The starting design is a 63-residue minibinder that lays two helices across a β-sheet of its target, a DUF3168 domain-containing protein from Alphaproteobacteria.

Target sequence: MTDTAFPLQEAAFAAIASDPTVQSLLGNPVRFYDVAPESPTFPFAVFGDWKTSAYAGLPGAFEHDIRIRIFSRYGGRKETRQIMSALHDVLHDAPLSAPGHRLVSMRFVFSDVFLRADRGSWDGIMRFRAVDEVLAE

Starting binder sequence: MSPYERAMRAILRAMLALTQLYNENPGESEGDVALRAAIRETVDALDELYSEVARALIRARRQ

Folding the sequences together gives this model.
């Protein structure tokens, strides 16, 4: 079975990690993780759940629900919104190159920012949706 | 540009505008709460429609 999520996730991470604006906000090397370290340095971001589903009736076509979580201890929404803006600019409509796949679309869906008073952080959530096809040959 | 691609672009513009409005209204009044709930429902519906149009585009290209 062809894994359609891993090549796209690697391409998305590479684009994020190499972007100068993201680096200025999340550090270099970038504090963007698949699994956050036990005691992460703030601000940081992670991929949340990444769900890949086949399109019904379209062999080899897949849809990806991509979630990103952002964590900031700046006193207000500003830092979280700056990180979200940088991530949006990297990913929305991005021509990501994943081996053996054709990206049909990458789109921003939704975002929100909220206070986690129990952690002293302003958390961001972002949702992206991607559609790609596995290339034969 | 195909009709599918035009529809997808229009849906994305609407979703971006609605999300911006959502984030400019932090839910402090009863009116803000109702507006935010309506936006979230609408964005979710538009996302589902985008997915269906993208599926139709792929199907049309394979014919």
């Amino acid at each position: 079975m062809t894994d359609t999520a891993f090549p796209l996730q690697e391409a998305a991470f590479a684009a994020i990690a190499s972007d100068p604006t993201v680096q200025s906000l999340l550090g270099n090397p970038v504090r963007f993780y698949d699994v956050a370290p036990e005691s992460p340095t703030f601000p940081f971001a992670v991929f949340g759940d990444w769900k890949t589903s086949a399109y019904a009736g379209l062999p080899g076509a897949f849809e990806h629900d991509i979630r990103i979580r952002i964590f900031s201890r700046y006193g207000g929404r500003k830092e979280t919104r700056q990180i979200m803006s940088a991530l949006h600019d990297v990913l929305h409509d991005a021509p990501l190159s994943a081996p053996g796949h054709r990206l049909v679309s990458m789109r921003f869906v939704f975002s929100d920012v909220f206070l986690r008073a129990d952690r002293g952080s302003w958390d961001g959530i972002m949702r992206f949706r991607a559609v790609d096809e596995v290339l034969a040959e | 540009m195909s009709p599918y691609e035009r529809a997808m672009r229009a849906i994305l513009r609407a979703m971006l505008a609605l999300t911006q409005l959502y984030n400019e209204n932090p839910g402090e009044s009863e009116g803000d709460v109702a507006l935010r709930a309506a936006i979230r429902e609408t964005v979710d519906a538009l996302d589902e429609l985008y997915s269906e149009v993208a599926r139709a585009l792929i199907r049309a290209r394979r014919q």

Binder helix 1 follows the target strand from R107 to D112, with M15, L16, T19 and Y22 against the nonpolar V109, F108 and F110. Binder helix 2 runs from target F110, past the arginines R107 and R129, to the target loop that holds Y55, L58 and P59. All the complexes here are computer models, and every binding outcome is a prediction drawn from them, not a measurement.

Each mutant is made from and compared with the reference, the best design so far, which at first is the starting design. Replacements always refer to binder residues.

## Mutant 1: D47->H

With D47->H, computed binding goes down sharply. In the reference, this helix 2 aspartate forms salt bridges with target R107 and R129, makes a backbone hydrogen bond with R107, and rests against V109 and R129. The mutant cannot be placed reliably on the target. Histidine is larger and lacks the negative charge, so it probably fits poorly between the arginines.

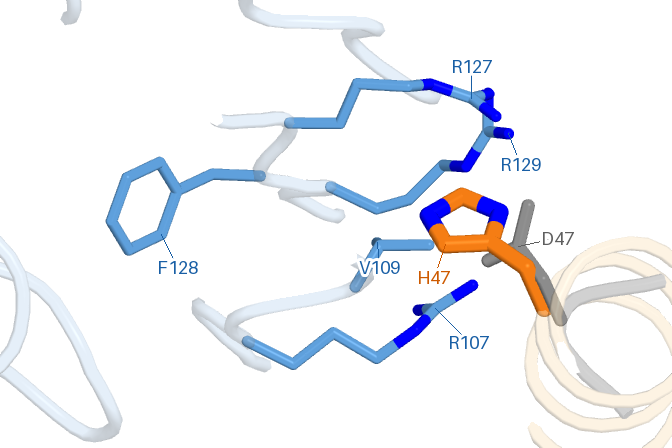
D47->H, overlaid on the reference pose near target R107, V109 and R129, with the old side chain gray, the new one orange and target residues blue. Only one of the repeated predictions is pictured each time, with dashes for its possible hydrogen bonds; a bond that most other predictions lack is treated as absent in the text.

## Mutant 2: D47->E

D47->E is predicted to impair binding severely. Glutamate keeps the charge that pairs with target R107 and R129, yet no convincing complex emerges. Its extra methylene may carry the carboxylate past the point where it can meet both arginines, so charge alone appears insufficient.

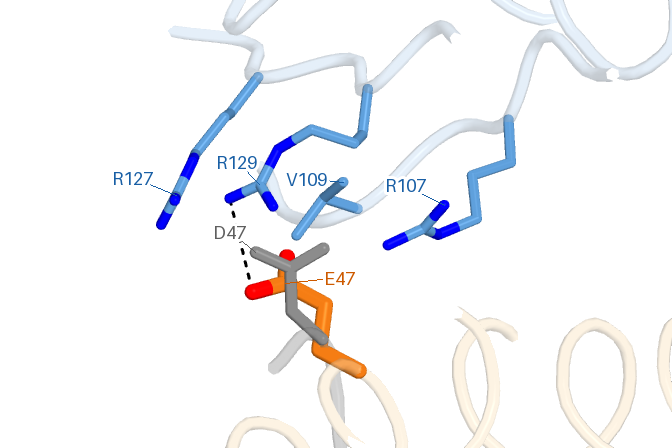
D47->E beside target R107, V109, R127 and R129.

## Mutant 3: R62->Y

Predicted affinity decreases with R62->Y. At the end of binder helix 2, the arginine hydrogen-bonds to the backbone of target P59 and forms a salt bridge with E133. The mutant's placement is uncertain, but a neutral, rigid ring presumably cannot serve both partners as a flexible, positive side chain does.

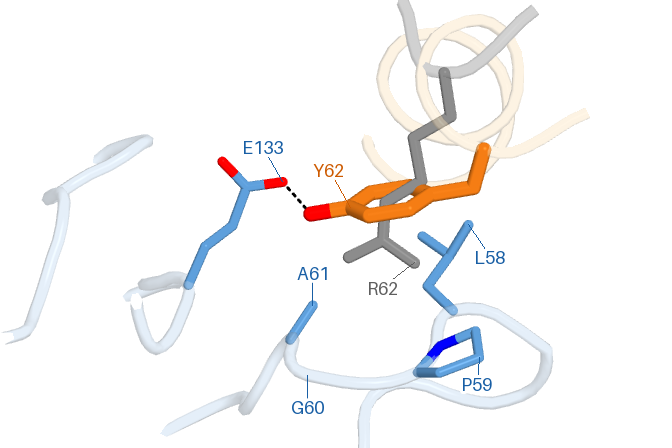
R62->Y near target L58, P59 and E133.

## Mutant 4: P26->E

P26->E is predicted to be neutral. The proline, in the loop between the binder helices, only grazes target R77, whereas glutamate lies against it and forms a salt bridge. Elsewhere, binder I58 picks up target V104, and binder R36 loses its salt bridge with target D112. These changes may cancel, or an ion pair at the rim may simply be worth little. The reference stays.

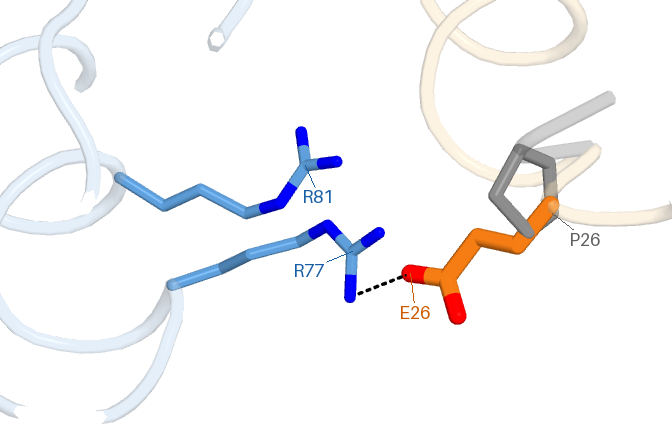
P26->E with target R77 and R81.

## Mutant 5: R55->I

Computed binding goes down with R55->I. This helix 2 arginine lies against target Y55 and L58, using its side chain for packing. Isoleucine might seem suited to such neighbors, but the mutant has no dependable pose. A short, branched side chain may lack the reach to cover them.

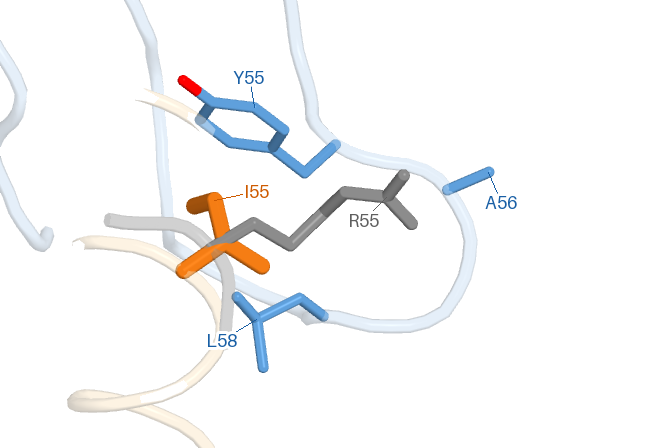
R55->I next to target Y55, A56 and L58.

## Mutant 6: N23->H

N23->H is predicted to improve binding. Late in binder helix 1, the asparagine hydrogen-bonds to both the backbone and side chain of target S111 and makes a backbone hydrogen bond with R81. Histidine keeps the S111 bonds, gives up the one to R81, and settles against target D112. The ring probably helps by adding contact surface while still satisfying the strand's polar groups. This mutant becomes the reference.

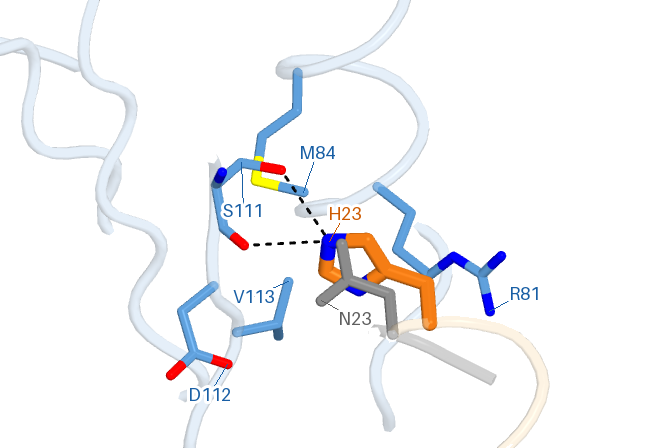
N23->H with target R81, S111 and D112.

## Mutant 7: A54->L

Predicted affinity increases greatly with A54->L. The alanine on binder helix 2 hardly reaches target Y55 and V131. Leucine packs against V131, and neighboring binder R55 gains a backbone hydrogen bond with target Y55. The likely explanation is that leucine fills a nonpolar space left open by alanine and seats this part of the helix better. The reference now carries N23->H + A54->L.

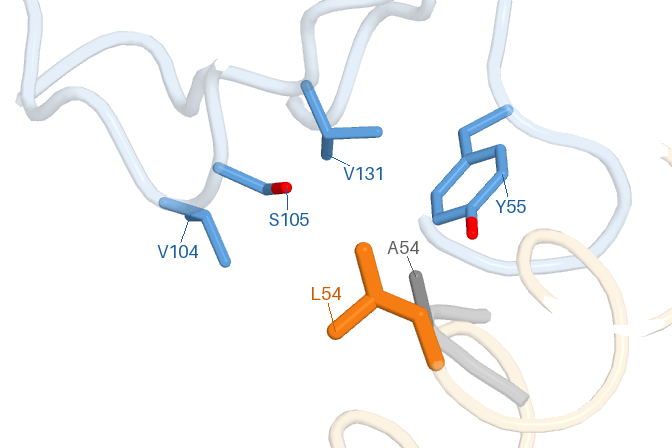
A54->L among target Y55, V104, S105 and V131.

## Mutant 8: E24->D

E24->D leaves computed binding about where it was. The glutamate, on binder helix 1, has no persistent target contact in this reference, and aspartate only brushes target R81. The salt bridge from binder R36 to target D112 also disappears. Shortening a largely unengaged acid seems to matter little, and the replacement is not kept.

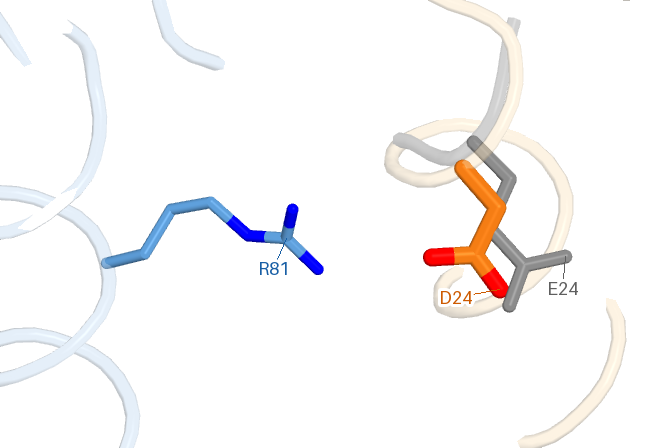
E24->D near target R81.

## Mutant 9: R62->F

R62->F is predicted to be strongly deleterious. In the current reference, the arginine rests on target L58 as well as bonding to the P59 backbone and pairing with E133. As with tyrosine, the model finds no trustworthy arrangement. Phenylalanine offers neither a charge nor a hydrogen bond donor, and the two results suggest that an aromatic ring cannot replace those polar links.

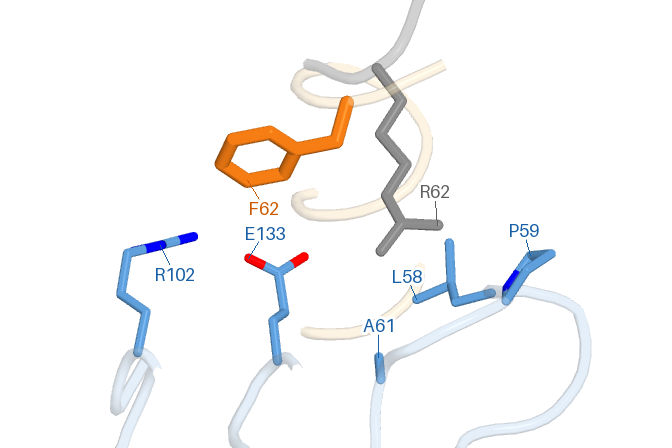
R62->F, overlaid on the reference pose near target L58, P59 and E133.

## Mutant 10: Y50->W

With Y50->W, predicted affinity decreases steeply. The tyrosine, midway along binder helix 2, lies against target R107, an arginine that also pairs with binder D47. The tryptophan mutant has no well-defined pose, so the cause is uncertain. The wider indole may crowd R107 and disturb the interactions around it.

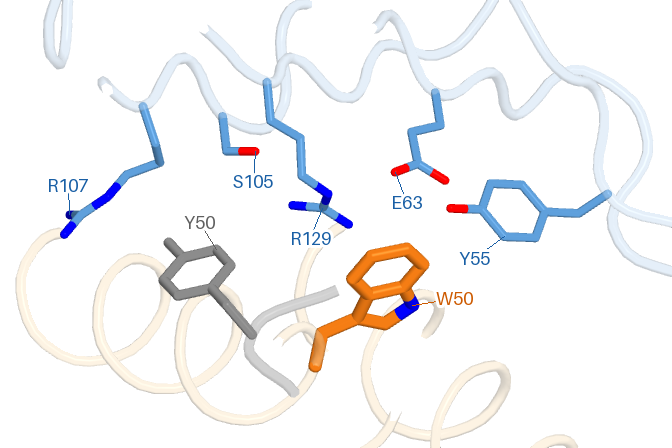
Y50->W with target E63, S105, R107 and R129.

## Mutant 11: L12->S

Computed binding goes up with L12->S. The leucine on binder helix 1 presses against target H92, while serine only skims H92 and R107. Farther along that helix, binder L16 gains contact with target H88, T19 with S111, and E24 forms a salt bridge with R81. On helix 2, binder V43 loses contact with target V109, D44 its salt bridge with R127, and D47 its packing against R129.

Removing bulk may let helix 1 settle more favorably, although this mixture of gains and losses does not establish a cause. The reference becomes L12->S + N23->H + A54->L.

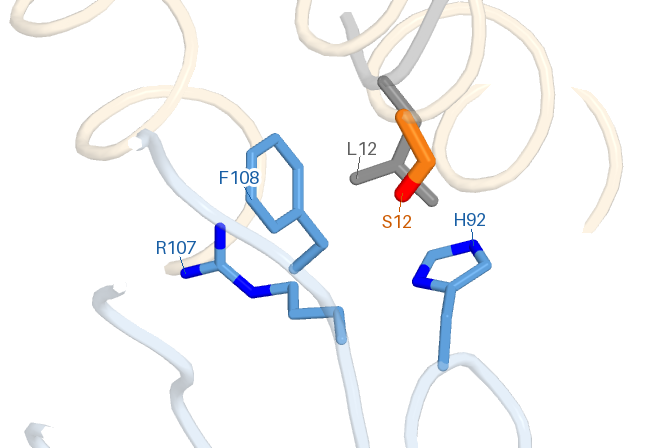
L12->S near target H92, R107 and F108.

## Mutant 12: L16->R

L16->R makes no appreciable difference to predicted affinity. The leucine on binder helix 1 touches target H88 and F108, and arginine retains only H88. The F108 contact from this position therefore appears dispensable, perhaps because binder T19 also covers that ring. The reference is unchanged.

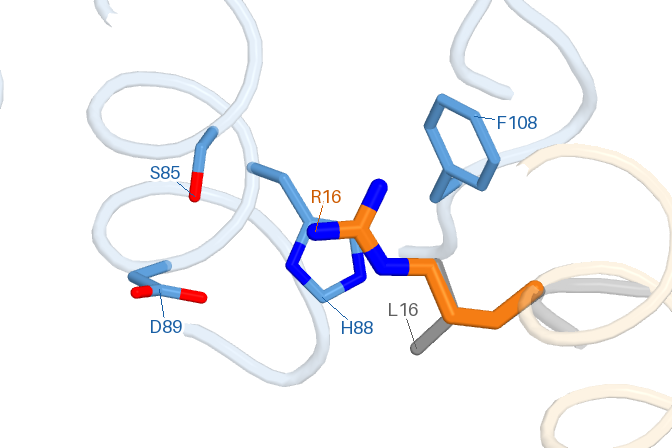
L16->R with target H88, D89 and F108.

## Mutant 13: D47->L

D47->L is predicted to impair binding. Leucine packs against target V109 and R129 but gives up the aspartate's salt bridges to R107 and R129 and its backbone hydrogen bond. Binder V43 and D44 recover their contacts with target V109 and R127, and binder Y50 takes over from S51 in hydrogen-bonding to target R107. On helix 1, binder M15 loses target V109 and E24 loses R81.

Nonpolar packing apparently compensates only in part. Together with histidine and glutamate, this suggests that the site prefers both the charge and the short reach of aspartate.

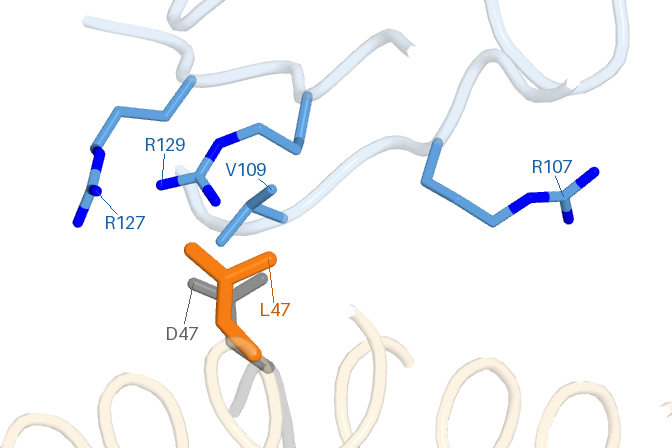
D47->L beside target R107, V109, R127 and R129.

## Mutant 14: V43->Y

V43->Y sends computed binding down a long way. The valine on binder helix 2 sits against target F110, whereas tyrosine loses that contact and scarcely meets V109. Binder R9 gains packing and a salt bridge with target D93, and binder L54 reaches target V104, but binder M15 leaves target V109 and T19 leaves F108 and S111. The ring is probably too large for this spot and shifts the binder off its seat.

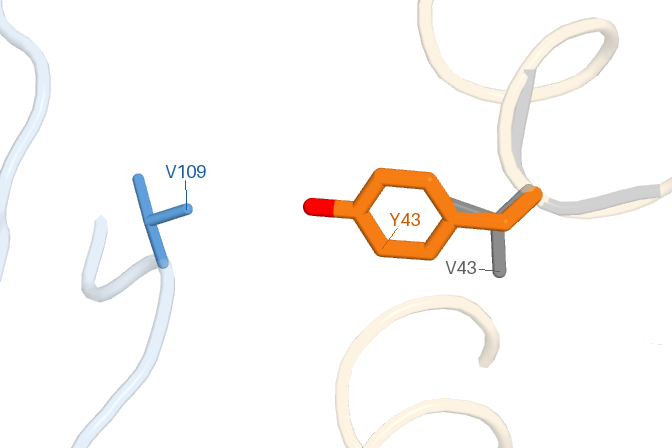
V43->Y near target V109, with the reference binder overlaid on the mutant's pose.

## Mutant 15: L54->I

Predicted affinity decreases markedly with L54->I. Locally little seems amiss, since isoleucine keeps leucine's contacts with target Y55 and V131 and adds S105. Helix 1, however, rearranges. Binder M8 meets target V104 and S105 and binder R9 pairs with target D93, while binder M15, L16 and T19 lose target V109, H88 and F108, respectively.

Branching close to the backbone may tilt the binder. Position 54 seems to need leucine's shape as well as more nonpolar bulk than alanine provides.

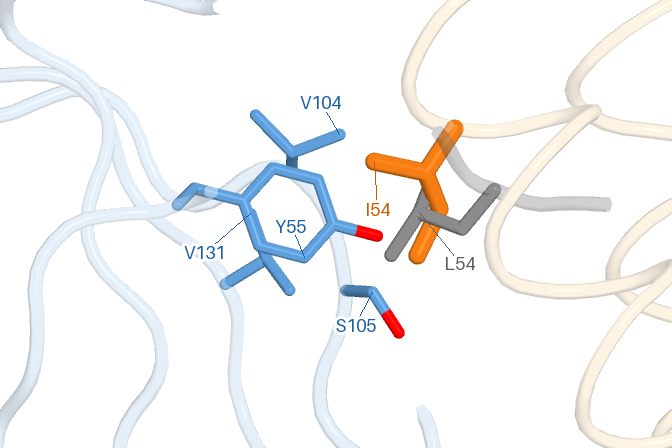
L54->I among target Y55, V104, S105 and V131.

## Mutant 16: T19->V

T19->V is predicted to be neutral. The threonine on binder helix 1 contacts target F108, F110 and S111. Valine, nearly the same shape, keeps both phenylalanines and drops the serine. A compact side chain against the rings appears to matter more than the hydroxyl. Threonine stays in the reference.

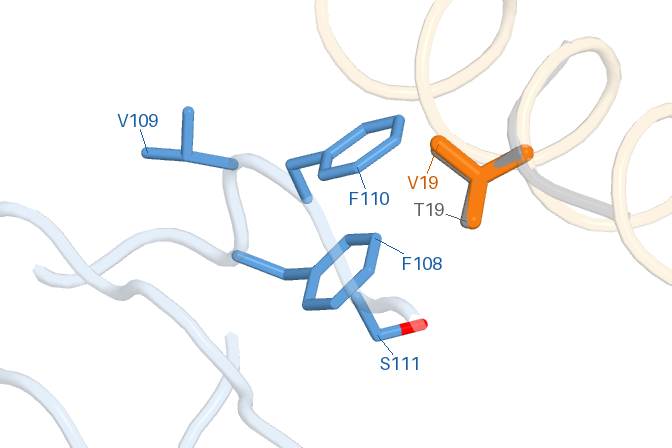
T19->V against target F108, F110 and S111.

## Mutant 17: I58->N

I58->N is predicted to be highly deleterious. Late in binder helix 2, the isoleucine nestles among target Y55, L58 and V104. With asparagine, the binding position is no longer clearly defined. A polar amide is presumably a poor match for this hydrophobic patch, where it would shed water with little compensation.

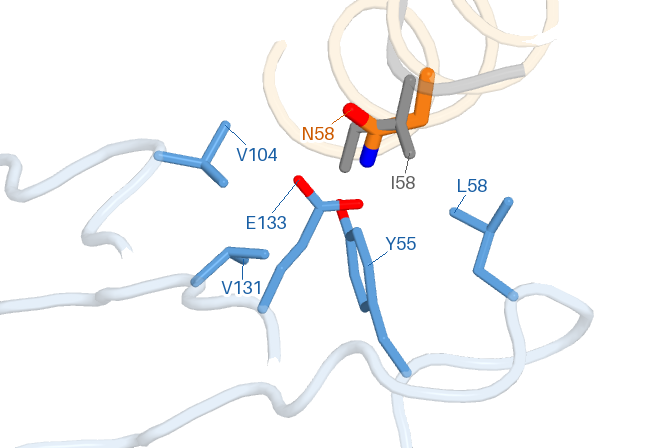
I58->N, overlaid on the reference pose near target Y55, L58 and V104.

## Mutant 18: P26->A

Computed binding holds steady with P26->A. In this reference the binder's loop proline rests on target R77, and alanine does the same. Since glutamate was also neutral, the position appears to need neither a ring nor a particular charge. The replacement is not carried forward.

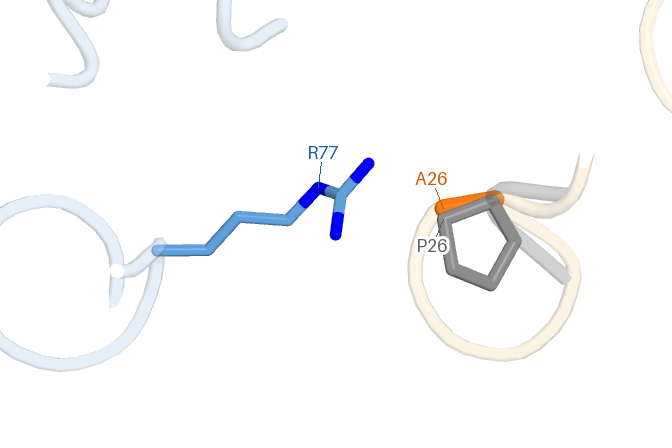
P26->A next to target R77.

## Mutant 19: L16->E

Predicted affinity is essentially unchanged by L16->E. Glutamate trades leucine's packing on target H88 and F108 for hydrogen bonds to H88 and H92, while binder E24 loses its salt bridge with target R81. With leucine, arginine and glutamate all faring alike, this part of the interface seems to accept either packing or polar contacts. The reference stands.

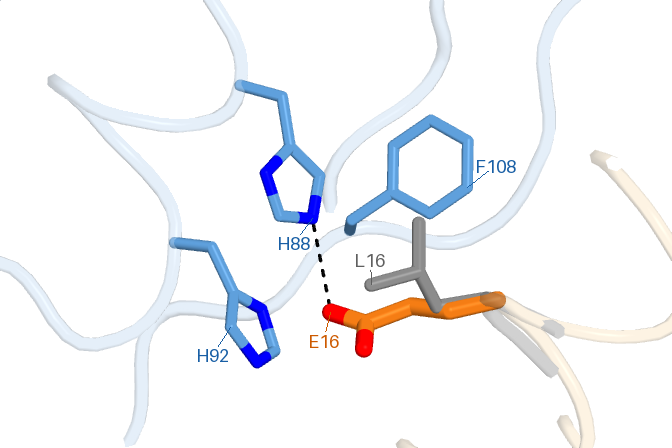
L16->E with target H88, H92 and F108.

## The final design

The best design is mutant 11, carrying L12->S + N23->H + A54->L. Its predicted binding is much stronger than that of the starting design, and its interface is modeled with confidence.

Final binder sequence: MSPYERAMRAISRAMLALTQLYHENPGESEGDVALRAAIRETVDALDELYSEVLRALIRARRQ

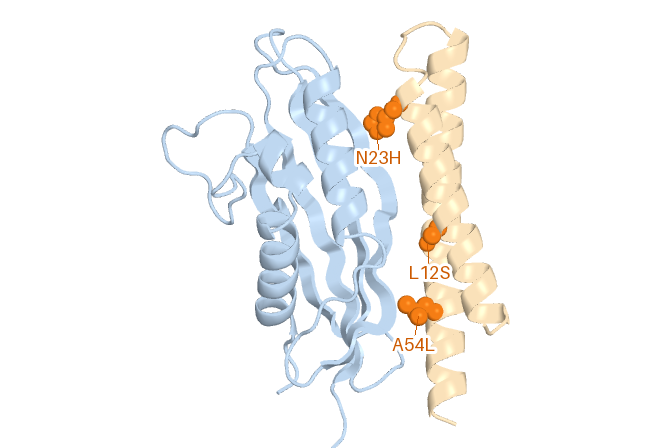
The whole final complex, with the target pale blue, the binder pale orange and the side chains of L12->S + N23->H + A54->L as orange spheres.

## What the target asks of a binder

The predictions favor a closely fitted helix 2. Binder position 43 suits a compact nonpolar residue against target F110. Position 47 prefers aspartate between target R107 and R129, with tyrosine at binder position 50 lying against R107. Leucine at binder position 54 and isoleucine at 58 cover the hydrophobic patch of target Y55, L58, V104 and V131. Arginines are favored at binder position 55, along target Y55 and L58, and at 62, reaching the target's P59 backbone and E133.

On helix 1, the models prefer serine to leucine at position 12, accept threonine or valine at 19 against the target's phenylalanines, and favor histidine at 23 for hydrogen bonding to target S111 and packing on D112. Binder positions 16, 24 and 26 tolerate the replacements tried, with no predicted gain.

The predictions argue against larger rings at binder positions 43 and 50, histidine, glutamate or leucine at 47, isoleucine at 54 or 55, a polar amide at 58, and aromatics at 62. Along helix 2, even a conservative replacement can be costly in the models, so shape and reach deserve as much attention as charge and hydrophobicity.